# Recognition of FRMPD2 by a designed nanobody

The target was human FERM and PDZ domain-containing protein 2 (FRMPD2).

Target sequence: RDLCVVLLNGQHLEVKCDVESTVGAVFNAVTSFANLEELTYFGLAYMKSKEFFFLDSETRLCKIAPEGWREQPQKTSMNTFTLFLRIKFFVSHYGLLQHSLTRHQFYLQLRKDILEERLYCNEEILLQLGVLALQAEFGNYPKEQVESKPYFHVEDYIPASLIERMTALRVQVEVSEMHRLSSALWGEDAELKFLRVTQQLPEYGVLVHQVFSEKRRPEEEMALGICAKGVIVYEVKNNSRIAMLRFQWRETGKISTYQKKFTITSSVTGKKHTFVTDSAKTSKYLLDLCSAQHGFNAQMG

Starting nanobody: EVQLVESGGGLVQPGGSLTLSCAASGFTFSDYALAWYRQAPGKKRELVAGITSGGSTVYMDSVKGRFTISRDNAKNSVYLQMNSLRAEDTAVYYCAKEFGYDILTGTYYFDYWGQGTLVTVSS

Backbone model:
């Protein structure tokens, strides 16, 4: 059986596995191929509705595979089975990561999350991060640059929404000028500065999932951000999310689910906050994600 | 609606064995942890054994090595094999389903209880 795993560098890895194989077996093969040694931060996820859902290592592949994958061992056609190697647990400071390859994976994911608008920040920081990514790849501004001829594609460094607001030409000019005026910085050093900037963002390490308000008809779109520090409740409108409530773990008493409902109980006030998800599986997943992030927080302090 | 139905209890002599069963319905069984609790007369209900959706198990100290919890996801059932029974194991045994996660204890907690099945260990 063939399974495609997308790595953070964009590589698509074909993994041969048995029908009875587990997610853990695939994870071990993929991380071994990628020469990753600090494995505790990573997991395999599937994508649903532009959101990543992490899988438990003991889960059997046949349970999550698309229809027909199990019955057609020799041939992959329209029912391609794709998983993603992603970072599930984000350290508070990149210095806690022991290997440069691990820091590079964090850089790659954070850069991708910025570009794909999973991680938000203001325009000034978006431009700064684009320049840092450019420095990581090209180093200093090209000395032989003639006038304002492009040497990079703006969409590789700046999110589409900012390009739309500023226009591609203005983005190119501003990023080029910022690159020209930047101090010498290259390769891993630029990546580390990128990490330093992103780890200070309010949404750094926050895994965001769509939910809905229990109280409104029509349903008011909301989101839950789950991270090592706790849970963030967002109101969502016009592709923008606004943090409404924040629960540190010590301020959280219990988390429970019932069918599609997910409930957080404050240990300070005793108030219950209930959200609706698209399925009982999603509600259970969010509970388990909270348990995992809470456990990570206890381990890393 | 979540339903848990225990069976298999009875009278047994010390040193004997029993297998308890719990048939579950009303939820996607394979997604949740299950547990056995027991309550002796005049005592608080206590956790005996738990099993995660992935099959990992925990046991109270007094039953380790004597009791085994297991699950059969195809039959939506959880079992408690009780060996080397002692008089102090006499209690009503309840099956329970995972309900939530308690941040203070760092553990999952259980609700949705069956009617219970009585185990009596006496000579």
């Amino acid at each position: 059986r063939d399974l495609c795993v997308v790595l953070l560098n964009g590589q698509h890895l074909e993994v041969k596995c048995d029908v009875e194989s587990t997610v853990g077996a695939v994870f071990n093969a993929v991380t071994s191929f990628a020469n990753l040694e600090e494995l505790t931060y990573f997991g395999l996820a599937y994508m649903k509705s532009k959101e990543f859902f992490f899988l438990d290592s003991e889960t059997r592949l046949c349970k999550i595979a698309p229809e027909g994958w199990r019955e057609q061992p020799q041939k992959t056609s329209m029912n391609t089975f794709t998983l993603f190697l992603r970072i599930k647990f984000f350290v508070s400071h990149y210095g806690l990561l022991q290997h440069s390859l691990t820091r590079h994976q964090f850089y790659l994911q954070l850069r991708k999350d910025i570009l794909e608008e999973r991680l938000y920040c203001n325009e000034e920081i978006l431009l700064q991060l684009g320049v840092l990514a450019l420095q990581a790849e090209f180093g200093n501004y090209p000395k032989e640059q003639v006038e304002s001829k492009p040497y990079f594609h703006v969409e590789d460094y700046i999110p589409a929404s900012l390009i739309e607001r500023m226009t591609a030409l203005r983005v190119q000019v501003e990023v080029s000028e910022m690159h020209r005026l930047s101090s010498a910085l290259w390769g891993e050093d630029a990546e580390l500065k990128f990490l330093r900037v992103t780890q200070q963002l309010p949404e750094y390490g926050v895994l965001v999932h769509q939910v809905f308000s229990e109280k409104r008809r029509p349903e008011e779109e909301m989101a839950l951000g789950i991270c090592a520090k706790g849970v963030i409740v967002y109101e969502v409108k016009n592709n923008s999310r606004i943090a409404m409530l924040r629960f540190q773990w010590r301020e959280t008493g219990k988390i429970s689910t019932y069918q599609k409902k997910f409930t957080i109980t404050s240990s300070v006030t005793g108030k219950k906050h209930t959200f609706v998800t698209d399925s009982a599986k999603t509600s259970k997943y969010l509970l388990d994600l909270c348990s995992a992030q809470h456990g990570f927080n206890a381990q890393m302090g | 609606e979540v339903q848990l139905v225990e069976s298999g209890g009875g009278l047994v002599q010390p040193g004997g064995s029993l297998t308890l069963s719990c048939a579950a319905s009303g939820f996607t069984f394979s997604d949740y942890a299950l547990a056995w609790y027991r309550q002796a007369p005049g005592k608080k209900r206590e956790l005996v054994a738990g099993i995660t959706s992935g099959g990992s198990t925990v046991y109270m100290d007094s039953v380790k090595g004597r009791f085994t919890i297991s699950r059969d996801n195809a039959k939506n059932s959880v079992y408690l094999q009780m060996n080397s029974l002692r008089a102090e194991d006499t209690a009503v045994y309840y099956c329970a389903k995972e309900f939530g996660y308690d941040i203070l204890t760092g553990t999952y907690y259980f609700d949705y209880w069956g009617q219970g099945t009585l185990v009596t260990v006496s000579s």

Residues are numbered sequentially along each chain, not by an antibody scheme. All structures and binding effects here were computed, and experiments might show otherwise.

The site combined a target strand, Gly253 to Thr257, with helical residues including Trp249, Lys284, Leu287, Asp288, Ser291 and His294. The nanobody's CDR3 loop ran along the strand, making backbone hydrogen bonds through Phe99, Tyr101 and Ile103, while CDR1 met the target's Lys281 and Lys284.

## S53H

Ser53, in the binder's CDR2, had no steady contact with the target. Its mutation to histidine was predicted to be neutral, and the starting design was kept. His53 packed against target Asp56 and hydrogen-bonded to it, and binder Ser30 gained a hydrogen bond to target Lys63. Such peripheral bonds may only repay the cost of displacing water.

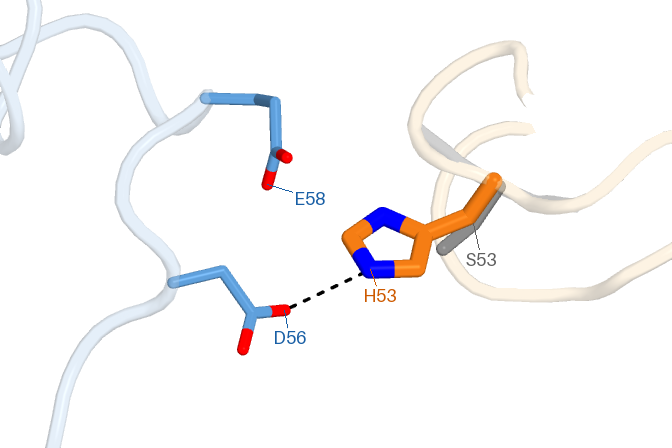
S53H beside target Asp56 and Glu58, with the old side chain gray, the new one orange and target residues blue. Dashes in these pictures mark polar contacts in a single prediction; the text goes by what most predictions agree on, which may be fewer bonds.

## I103S and L104F

In CDR3, Ile103 lay against target Trp249, Thr252, Gly253 and His294, whereas Leu104 only grazed Gly253. Computed binding went down sharply from the starting design. The mutant had no reliable pose, plausibly because a small polar serine could not replace isoleucine's nonpolar packing, although Phe104 may have contributed.

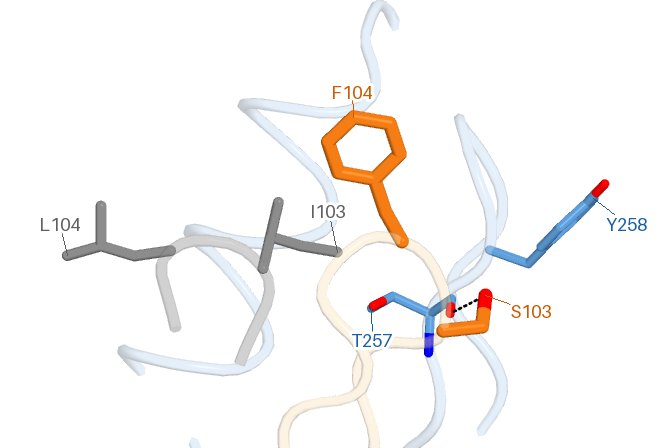
I103S and L104F near target Thr257 and Tyr258, with the old binder overlaid on the new pose.

## T28Y and I103S

Here the same serine accompanied a mutation of CDR1 Thr28, which had no lasting target contact. This mutant was expected to be a weaker binder than the start. It docked differently: Ser103 hydrogen-bonded to the target's Thr257 backbone, while Tyr28 bonded to the Val268 backbone and touched Thr269 and Gly270. These contacts apparently did not make up for the original arrangement.

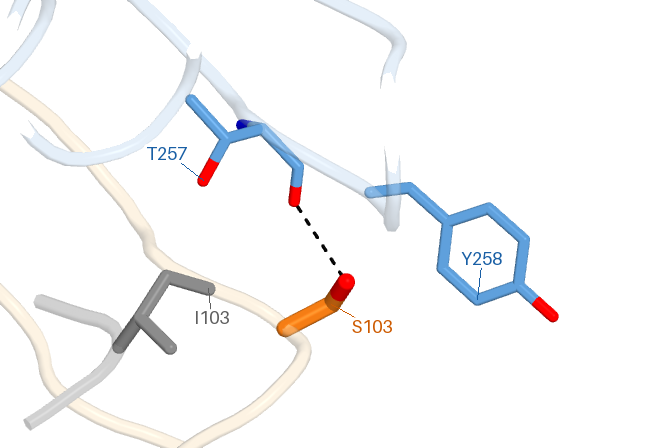
I103S near target Thr257 and Tyr258, with the binders superimposed.

## I103S and Y109F

I103S was next paired with removal of the hydroxyl from CDR3 Tyr109, which rested on target Lys254. The pair was predicted to be strongly deleterious. No dependable pose emerged, so contacts could not show each mutation's share of the loss.

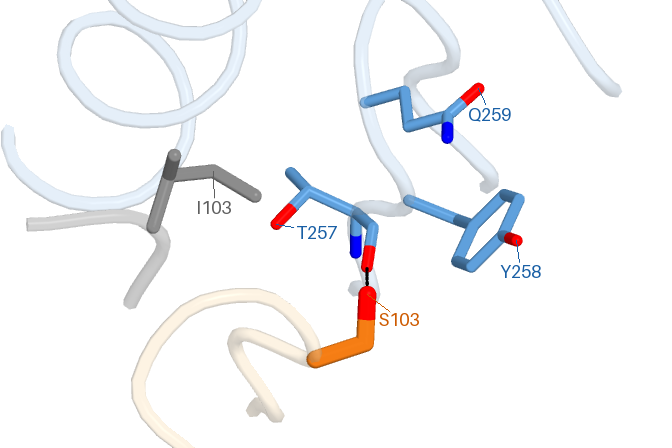
I103S near target Thr257, Tyr258 and Gln259, with the binders superimposed.

## I103S and L104M

This mutant combined I103S with methionine in place of Leu104, at the fringe of target Gly253. Computed binding was about unchanged, and the start remained the best design so far. In an altered pose, Ser103 bonded to the target's Thr257 backbone and touched Tyr258, while Met104 lay against Tyr258 and Gln259. The flexible methionine may have recovered enough packing to offset the missing isoleucine.

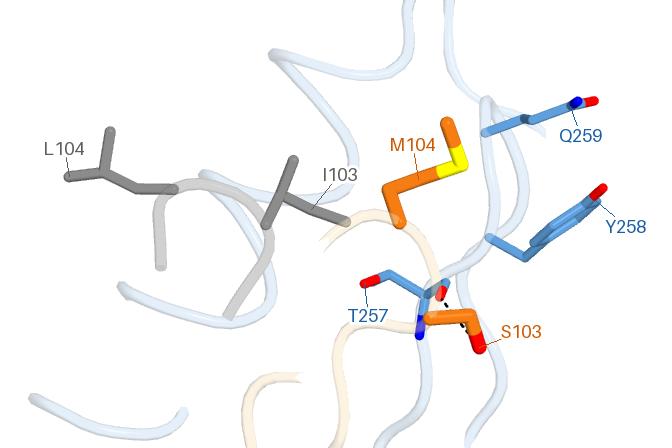
I103S and L104M near target Thr257, Tyr258 and Gln259, with the binders superimposed.

## F99T

CDR3 Phe99 leaned on target Ser256 and shared a backbone hydrogen bond with Thr257. Threonine here was predicted to be beneficial, making this the best design so far. The backbone bond survived, though the Ser256 contact disappeared, as did binder Tyr101's contact with target Leu287. Lost contacts do not explain a gain, but β-branched threonine favors an extended backbone and may have suited strand pairing.

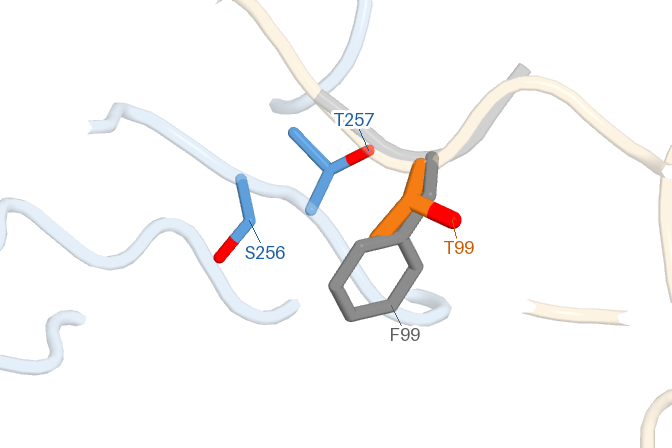
F99T beside target Ser256 and Thr257.

## T99F and I103Y

Binder Thr99, paired with target Thr257, reverted to phenylalanine, and Ile103, beside target Trp249, became tyrosine. The result was expected to be a much weaker binder than the F99T design. Tyr103 kept isoleucine's contacts and added target Lys254 and Ile255, but binder Tyr108 lost its packing against Ser291. The reversion probably cost something, and the large ring may have crowded the site.

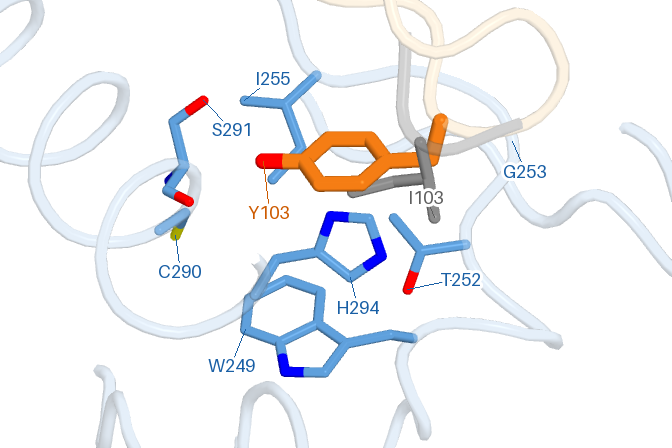
I103Y among target Trp249, Thr252, Gly253, Ile255 and His294.

## T99F, Y101E and I103S

Three binder residues bonded to the target strand changed together, including Tyr101, whose side chain met target Ser291 and His294. Computed binding fell steeply. The loop shifted, placing Phe99 against target Trp249, Ile255, Cys290, Ser291 and His294, and Ser103 at Thr257. Glu101 formed a salt bridge with target Lys254, seemingly poor compensation for the original fit.

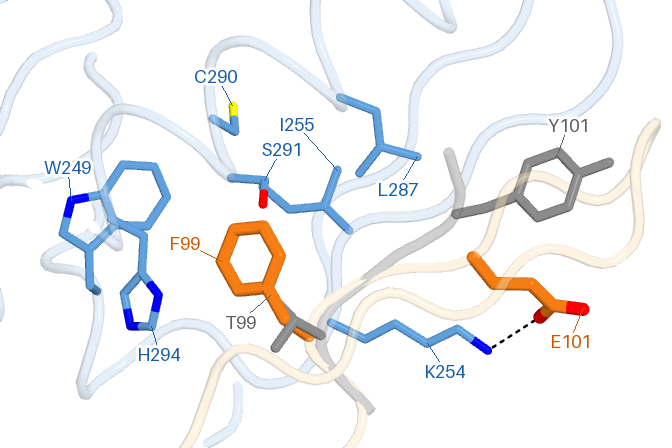
Y101E and T99F near target Trp249, Lys254, Ile255 and His294, with the binders superimposed.

## T52R, T99F and L104E

CDR2 Thr52 had no stable partner, Thr99 paired with target Thr257, and Leu104 brushed Gly253. Mutating all three was predicted to be harmful. Arg52 found no partner either, Glu104 stayed marginal, and Phe99 returned to target Ser256. Undoing F99T could account for the decline.

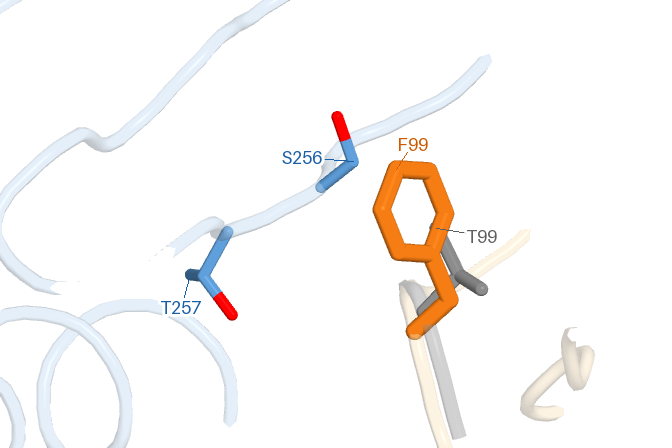
T99F beside target Ser256 and Thr257.

## A33R, E98M and L104E

CDR3 Glu98 formed a salt bridge with target Lys284, close to the like-charged Asp288; CDR1 Ala33 made no steady contact and Leu104 very little. With all three mutated, computed binding dropped far below that of the F99T design. Met98 packed against target Lys284 and Leu287, Arg33 remained unengaged, and binder Asp31 switched its salt bridge from Lys281 to Lys63. Losing the Lys284 charge pair was a likely cause, though it was not tested alone.

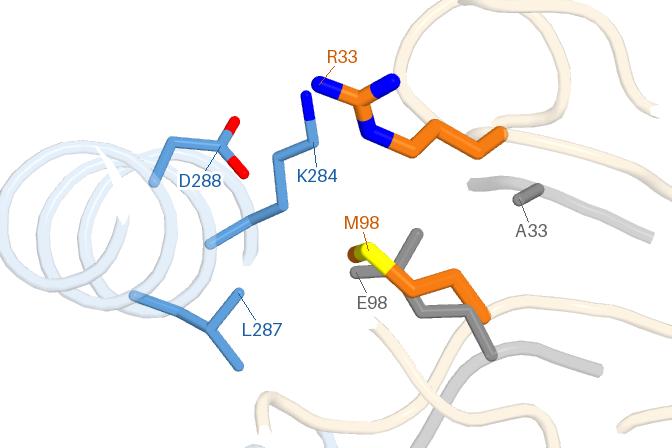
E98M and A33R near target Lys284, Leu287 and Asp288.

## T99F, I103S and T107S

The strand-binding Thr99 and Ile103 were mutated along with CDR3 Thr107, which lacked a consistent contact. The combination was predicted to be very harmful. In a rearranged complex, Phe99 again lay by target Trp249 and His294, Ser103 bonded to Thr257, and Ser107 stayed free. Phenylalanine seemed to claim the surface that isoleucine had vacated, displacing the loop.

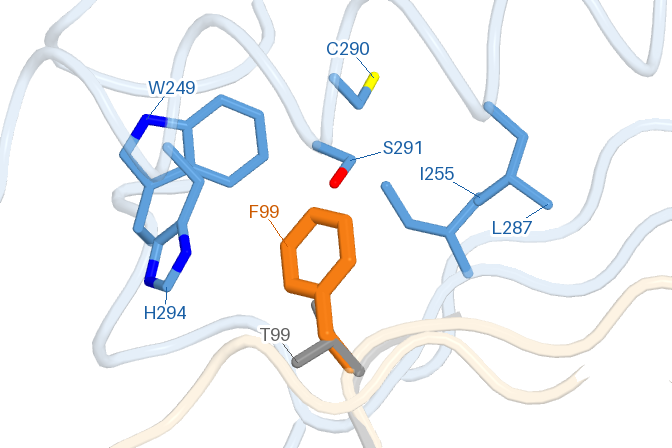
T99F near target Trp249, Ile255, Ser291 and His294, with the binders superimposed.

## D31E, A33R, G50Y, I103V and L104E

CDR1 Asp31 had a salt bridge to target Lys281, Ile103 sat against Trp249 and its neighbors, and Leu104 skimmed Gly253. Ala33 and CDR2 Gly50 had no steady contacts. Computed binding went up, and all five mutations joined Thr99 in the best design so far.

Val103 preserved isoleucine's contacts and added target Ile255. Arg33 formed a salt bridge with target Asp288, despite lying near the positive Lys284, and Tyr101 regained Leu287. Glu31 merely packed against Lys281, while Tyr50 and Glu104 made little or no contact. Valine's fit and the new charge pair were plausible contributors, but neither was isolated.

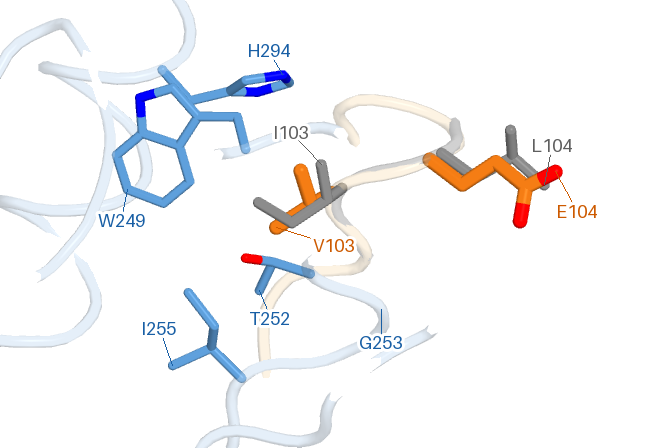
I103V and L104E near target Trp249, Thr252, Gly253, Ile255 and His294.

## E104A

Binder Glu104 made only glancing contact with target Thr252 and Gly253. Trimming it to alanine was predicted to be harmless but no help, so glutamate stayed. Ala104 still grazed Gly253, suggesting that neither charge nor length mattered much here in this pose.

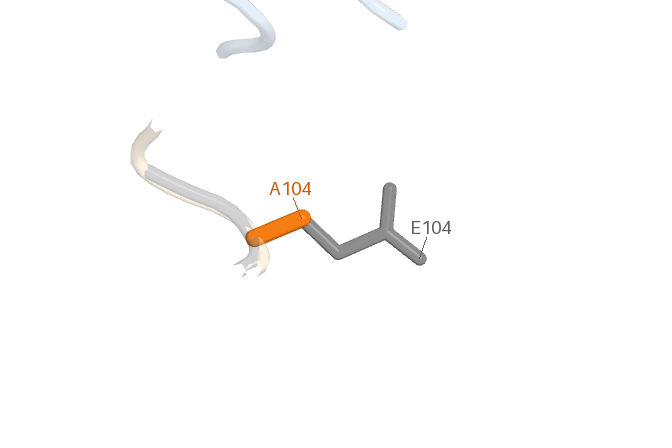
E104A, with no target residue near enough to be drawn.

## Y101A

Binder Tyr101 paired with the target's Ile255 backbone, covered Leu287, Ser291 and His294, and hydrogen-bonded to that histidine. The alanine mutant was expected to be a far weaker binder. It yielded no trustworthy pose, implying that the tyrosine side chain anchored the loop against the helix.

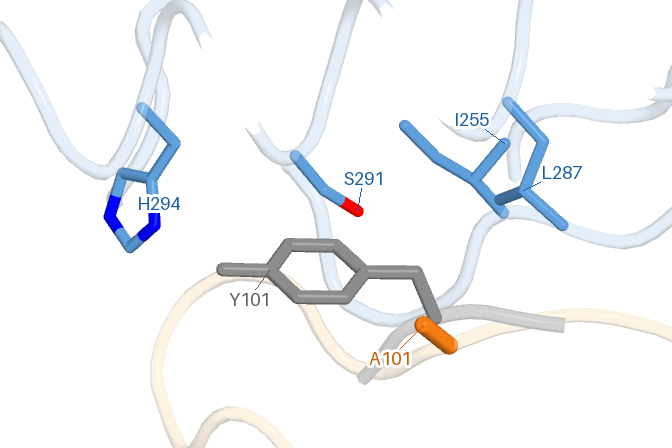
Y101A beside target Ile255, Leu287, Ser291 and His294.

## E31D, S53H and T99V

Binder Glu31 touched target Lys281, Ser53 was unengaged, and Thr99 paired with Thr257. Together their mutations were predicted to be slightly beneficial, and they were kept. Asp31 formed a salt bridge with target Lys63, which also gained a backbone hydrogen bond from binder Ser30. His53 settled against target Asp56, Glu58 and Thr59, and Val99 retained the Thr257 bond. The broader rim may have helped, as may valine's preference for strands, although S53H alone had earlier appeared neutral.

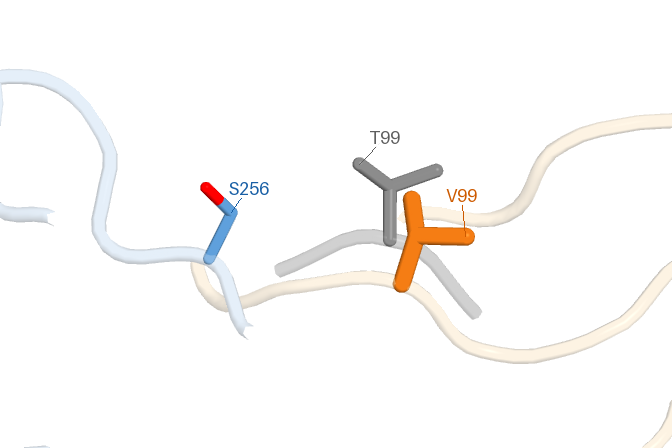
T99V beside target Ser256.

## The design with A33R, G50Y, S53H, F99V, I103V and L104E

This last mutant was the best overall and was expected to be a much stronger binder than the start.

Final sequence: EVQLVESGGGLVQPGGSLTLSCAASGFTFSDYRLAWYRQAPGKKRELVAYITHGGSTVYMDSVKGRFTISRDNAKNSVYLQMNSLRAEDTAVYYCAKEVGYDVETGTYYFDYWGQGTLVTVSS

In its confidently modelled interface, binder Thr52 and Ser56 also hydrogen-bonded to target Glu58. Arg33's salt bridge to target Asp288 was no longer evident, leaving its importance uncertain.

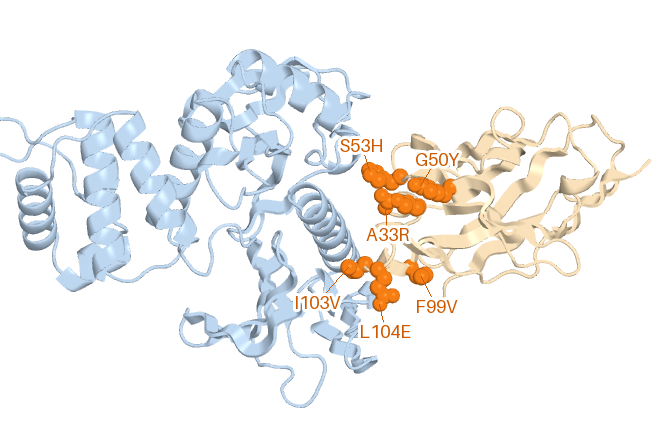
The final complex, with the target pale blue, the binder pale orange and side chains that differ from the start as orange spheres.

## What the predictions favored

The predictions favored a CDR3 paired with the target strand through binder positions 99, 101 and 103. Position 99 suited a small β-branched residue, threonine or valine, over phenylalanine. Position 101 called for tyrosine against the helix, and position 103 for a compact aliphatic side chain, isoleucine or valine, beside target Trp249. Around this core, Glu98 facing target Lys284 appeared worth keeping, contacts from Asp31 and His53 may have added a little, and position 104 was tolerant.

The clearest change to avoid was removing the Tyr101 ring. Tyrosine at 103 and methionine at 98 were also disfavored, though only tested in combinations. Every mutant with serine at 103 lost the original pose, and none improved computed binding.